# Editing a nanobody against a DUF3168 protein

The target is a DUF3168 domain-containing protein from Alcaligenaceae, possibly just one domain of it.

Target sequence: MLLIDVRNWVVAALPADYLAMFSWVESSRPEDATSRYCIVQQTGGAGPVVETRYPRFRVVLLGKRNERSDAQKIMEDIDALLQTAMGDAVPCGAASIRAITEPVGPGFTTENRAWAQVDFEIII

Starting nanobody: QVQLQESGGGLVQPGGSLRLSCAASGRTISDAYVSWFRQAPGKEREFVAVAIFFVDKTFYADSVQGRFTVSRDDAKNTVYLQMNSLKPEDTAVYYCAILYDDIDYGRSYYWGQGTQVTVSS

The site spans the target's N-terminal helix, the strand from Leu19 to Met21, and nearby loops. Numbering is sequential along each chain, not an antibody scheme. All structures and binding outcomes are computed, not measured. Each design edits the reference, the best binder so far.

## D102E

Problem: Is D102E predicted to improve binding?

Solution: No, predicted binding is worse. In CDR3, both Asp102 and the longer Glu only graze target Phe22. Binder Asp101 gains contacts, including a salt bridge to target Arg7, while binder Ile103 loses target Leu3. These shifts do not clearly explain the decline.

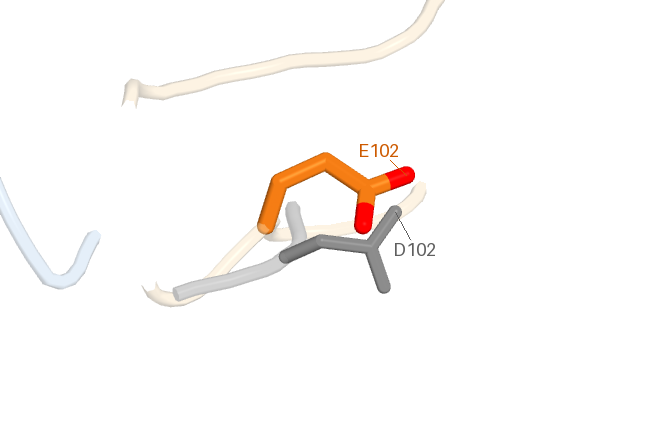
D102E, with no target residue near enough to draw; close-ups show old side chains gray, new ones orange and target residues blue. Throughout, dashed lines are the polar contacts of just the one model drawn; the description keeps to bonds found in a majority of the models.

## K57W

Problem: What verdict would you give K57W?

Solution: Strongly unfavourable; predicted binding falls sharply. Lys57 in CDR2 hydrogen-bonds to the target backbone at Val11, Ala12 and Leu14, where the helix ends. Trp yields no reliable pose, probably because a rigid ring cannot replace an amine serving several carbonyls.

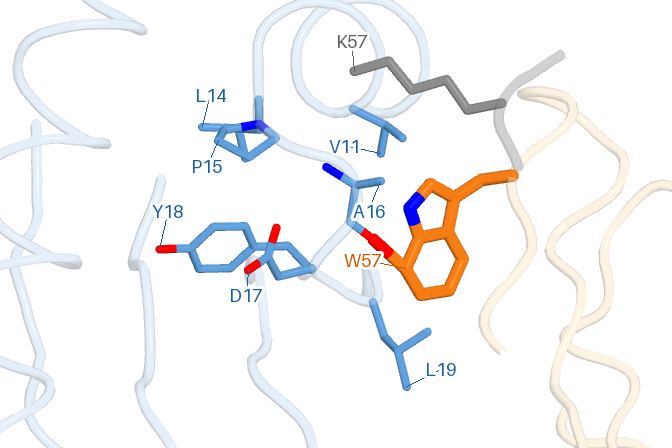
K57W beside target Val11, Leu14 and Ala16.

## Y33N

Problem: Would Y33N outcompete the reference?

Solution: No, it is expected to lose badly. Tyr33 in CDR1 rests on target Leu19 and Ala20 and hydrogen-bonds to the Ala20 backbone. With Asn the complex is uncertain; it may be too short to reach that strand.

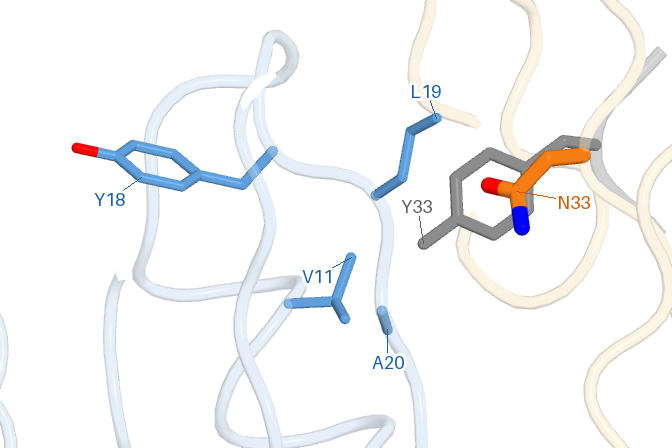
Y33N beside target Leu19 and Ala20.

## I52R

Problem: Does I52R improve modelled binding?

Solution: No, modelled binding is worse. Ile52 in CDR2 touches target Val11 and Ala16, and Arg gives no dependable pose. This nonpolar patch probably accommodates a charge poorly.

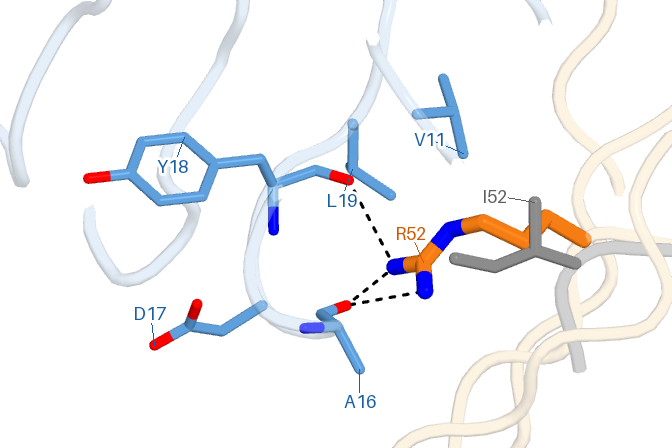
I52R beside target Val11 and Ala16.

## D101I + R107Q

Problem: How would you rate D101I + R107Q?

Solution: Neutral; predicted binding is about flat. In CDR3, Ile101 trades Asp's hydrogen bond to the target Phe22 backbone for wider packing from Ala20 to Phe22. Gln107 keeps target Met21 but gives up Arg's salt bridge to Asp32 and bond to the Val25 backbone. It also removes a positive charge near target Arg29, so gains and losses may cancel.

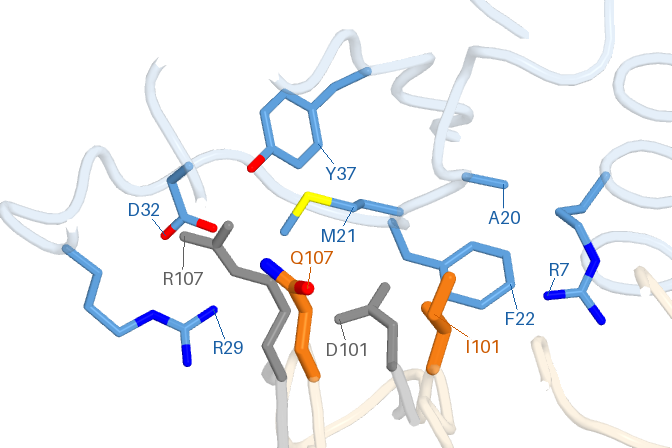
D101I + R107Q beside target Met21, Phe22, Arg29 and Asp32.

## D102N + Y109F

Problem: Would D102N + Y109F beat the reference?

Solution: No, it is predicted to lose. Asn102, like Asp, hardly meets target Phe22. Also in CDR3, Tyr109 lies against target Arg29, whereas Phe only brushes Arg29 and Glu31. The missing hydroxyl may matter on this charged surface, but neither edit is isolated.

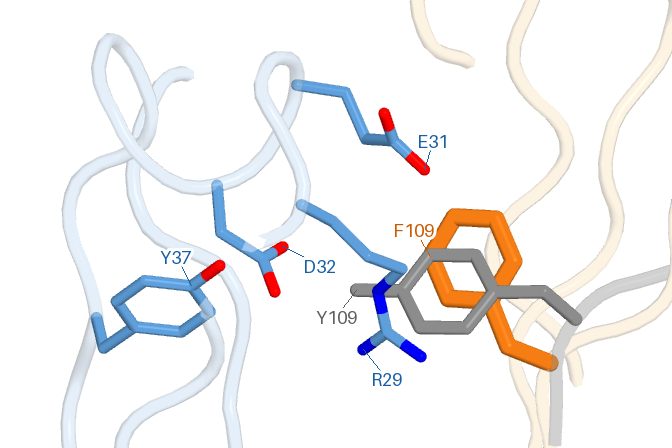
Y109F beside target Arg29, Glu31 and Asp32.

## F54S + I103Q

Problem: Is F54S + I103Q predicted to bind better?

Solution: No, predicted binding is far worse, with no trustworthy pose. Phe54 in CDR2 covers target Arg7 and Val11, and Ile103 in CDR3 meets target Met1, Leu3 and Phe22. Polar replacements probably weaken this hydrophobic packing, though either edit could be responsible.

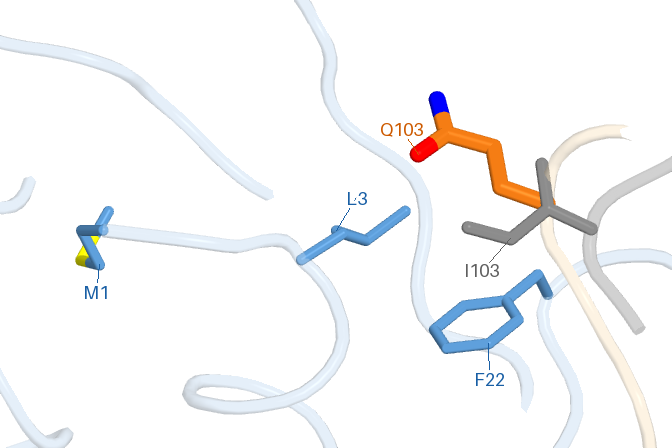
I103Q beside target Met1, Leu3 and Phe22.

## V55Y

Problem: What is your verdict on V55Y?

Solution: Strongly unfavourable; computed binding drops steeply. Val55 in CDR2 sits against target Asn8 and Val11. The Tyr variant cannot be placed confidently, suggesting little room for a ring against the helix.

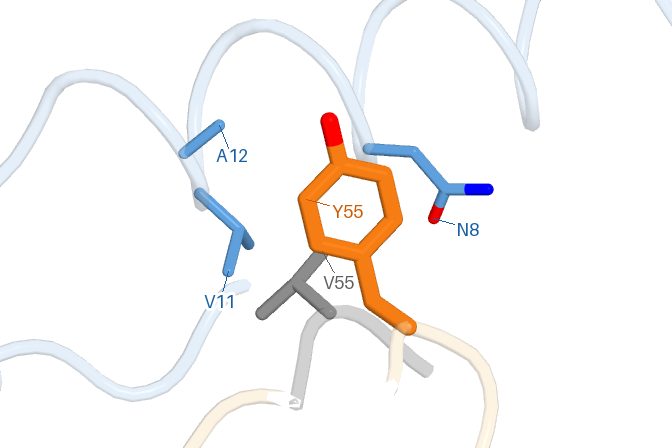
V55Y beside target Asn8, Val11 and Ala12.

## Y33Q

Problem: Would Y33Q outcompete the reference?

Solution: Yes, it is expected to, and it becomes the reference. Gln33 keeps Tyr's contacts with target Leu19 and Ala20, including the backbone hydrogen bond, and binder Phe37 now touches target Glu31. Gln plausibly offers the reach Asn lacks with less bulk than Tyr.

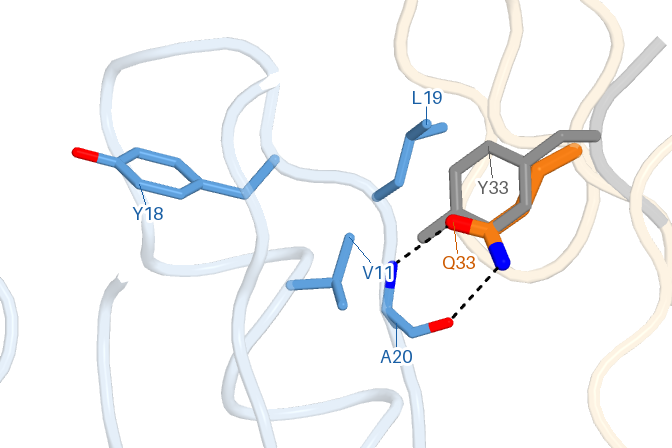
Y33Q beside target Leu19 and Ala20.

## D101N + R107D

Problem: Does D101N + R107D improve modelled binding?

Solution: Yes, modelled binding rises greatly, and both edits carry forward. Asp101 bonds to the target Phe22 backbone; Asn instead bonds to Arg7 and the Ala20 backbone, its amide being both donor and acceptor. Asp107 gives up Arg's links to target Val25 and Asp32 but bonds to the Phe22 and Ser23 backbone. This network probably outweighs packing lost by binder Ile103 and Tyr109, though the credit cannot be divided.

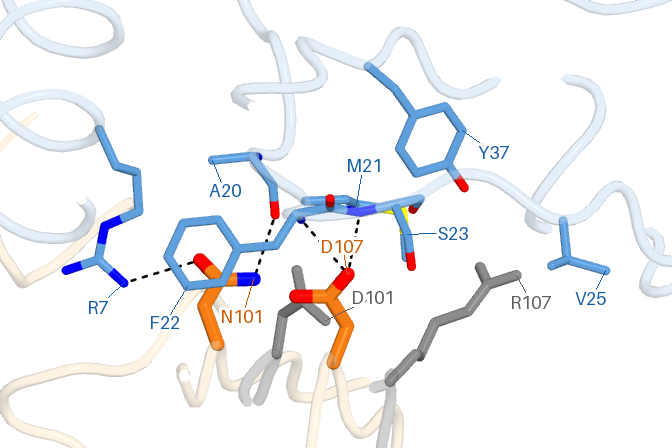
D101N + R107D beside target Arg7, Ala20, Phe22 and Ser23.

## F54W

Problem: How would you judge F54W?

Solution: Strongly unfavourable; predicted binding falls a long way. Binder Phe54 now fits against target Arg7, Asn8 and Val11. Trp leaves the pose uncertain, perhaps because its larger ring crowds the helix.

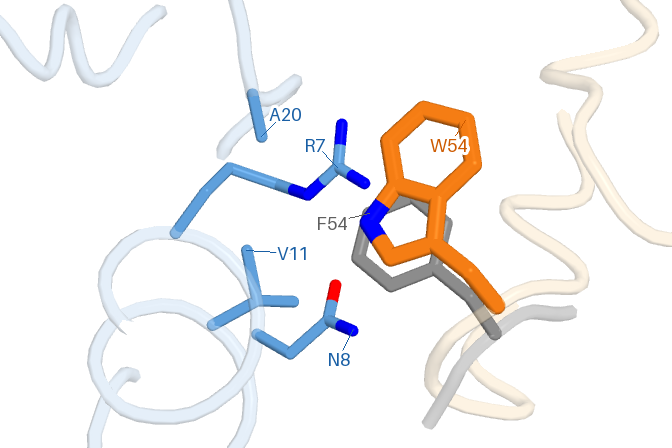
F54W beside target Arg7, Asn8 and Val11.

## F54L + N101G

Problem: Would F54L + N101G beat the reference?

Solution: No, it is expected to lose heavily, and no reliable pose emerges. Leu54 removes the flat ring from the target helix, while Gly101 removes the amide linking target Arg7 and Ala20. Either loss could account for the result.

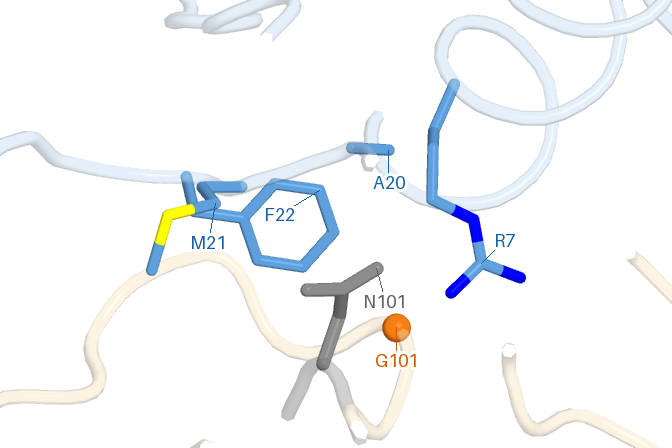
N101G, laid onto the reference pose, beside target Arg7, Ala20 and Phe22.

## N101L

Problem: Is N101L predicted to strengthen binding?

Solution: No, predicted binding is much weaker. Leu101 contacts target Arg7, Ala20, Met21 and Phe22 but loses both of Asn's hydrogen bonds. Those bonds appear to be worth more than extra packing here. The earlier, tolerated Ile101 replaced Asp rather than Asn, and came with Gln107.

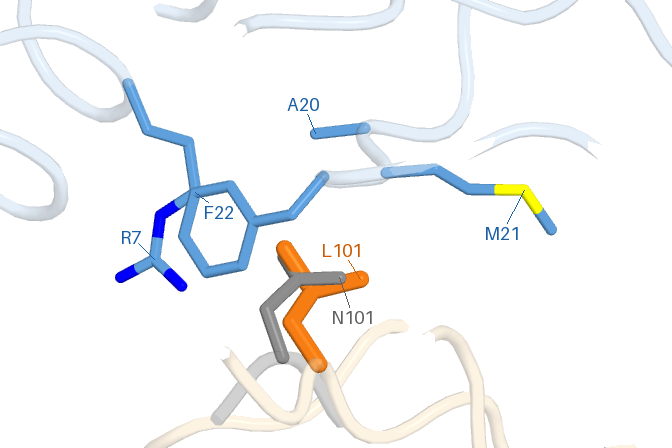
N101L beside target Arg7, Ala20, Met21 and Phe22.

## I52Y + F59L

Problem: What verdict would you give I52Y + F59L?

Solution: Favourable; predicted binding goes up, and this becomes the reference. Tyr52 keeps Ile's contact with target Val11 and adds packing and a backbone hydrogen bond at Tyr18, plausibly suiting a nonpolar patch with a polar edge. Also in CDR2, Leu59 touches target Ala16 where Phe touched Asp17. The framework gains contacts with target Thr34 and Ser35, while binder Asp107 loses its Ser23 bond. Neither edit is tested alone.

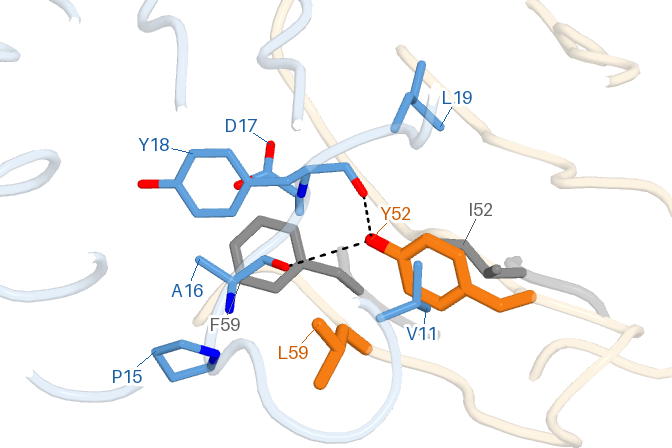
I52Y + F59L beside target Val11, Ala16, Asp17 and Tyr18.

## D107Y + Y109E

Problem: Would D107Y + Y109E outcompete the reference?

Solution: No, it is predicted to fall far behind, without a dependable pose. Binder Asp107 bonds to the target Phe22 backbone, and Tyr109 now nestles among target Leu19, Asp32 and Tyr37, bonding to Arg29 and Ser35. Tyr107 may be too bulky, or Glu109 may be repelled by Asp32.

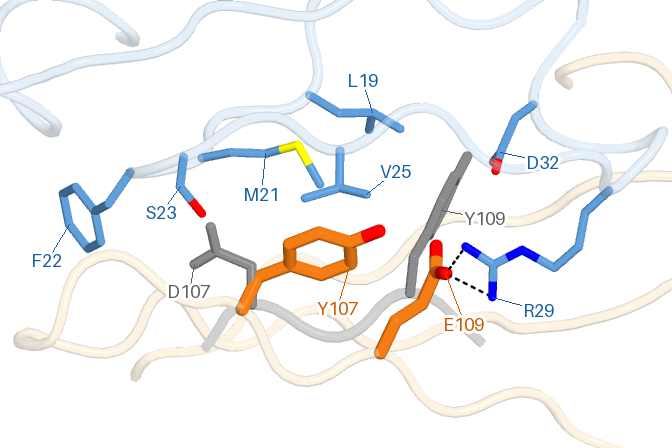
D107Y + Y109E beside target Leu19, Phe22, Arg29 and Asp32.

## S35H

Problem: Does S35H improve modelled binding?

Solution: No, modelled binding is far worse. Ser35 in CDR1 only skims target Leu19. His presses against it, but binder Gln33 loses Leu19, and framework contacts with target Thr34 and Ser35 are lost. The larger side chain may wedge the surfaces apart.

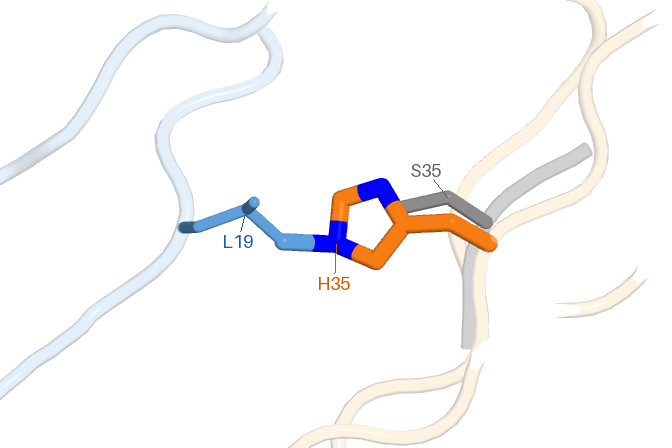
S35H beside target Leu19.

## Q33Y

Problem: How would you rate Q33Y?

Solution: Strongly unfavourable; predicted binding drops sharply. Gln33 holds target Leu19 and Ala20, and restoring Tyr gives no convincing pose, although Tyr makes the same contacts in the starting design. Later edits, perhaps Tyr52, may have left too little room.

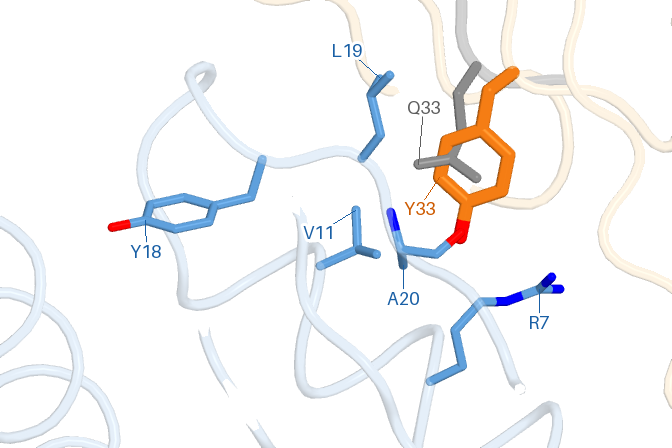
Q33Y beside target Tyr18, Leu19 and Ala20.

## What this target wants from a binder

The best design carries Y33Q + I52Y + F59L + D101N + R107D. It has a confidently modelled interface and is predicted to bind far better than the start.

Final sequence: QVQLQESGGGLVQPGGSLRLSCAASGRTISDAQVSWFRQAPGKEREFVAVAYFFVDKTLYADSVQGRFTVSRDDAKNTVYLQMNSLKPEDTAVYYCAILYNDIDYGDSYYWGQGTQVTVSS

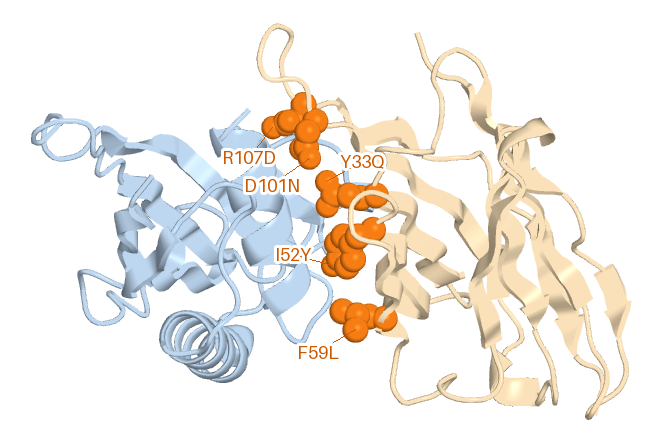
The final complex, with the target pale blue, the binder pale orange and changed side chains as orange spheres.

The predictions favour hydrogen bonds to the target's exposed backbone: binder Lys57 at the helix end, Tyr52 at Tyr18, Gln33 and Asn101 at Ala20, and Asp107 at Phe22. Closely fitted packing surrounds them, with binder Phe54 and the small Val55 on the helix, Leu59 on Ala16, Ile103 at the target's N-terminus, and Tyr109 among Leu19, Asp32 and Tyr37. Support for positions 59, 103, 107 and 109, and for Tyr52, comes from paired edits and is less certain.

The predictions disfavour larger rings at binder positions 35, 54, 55 and 57, Arg at 52, Glu at 102, and Leu in place of Asn101. Position 33 appears to need reach without bulk. Extra contacts seem a poor trade when they cost hydrogen bonds or displace neighbours.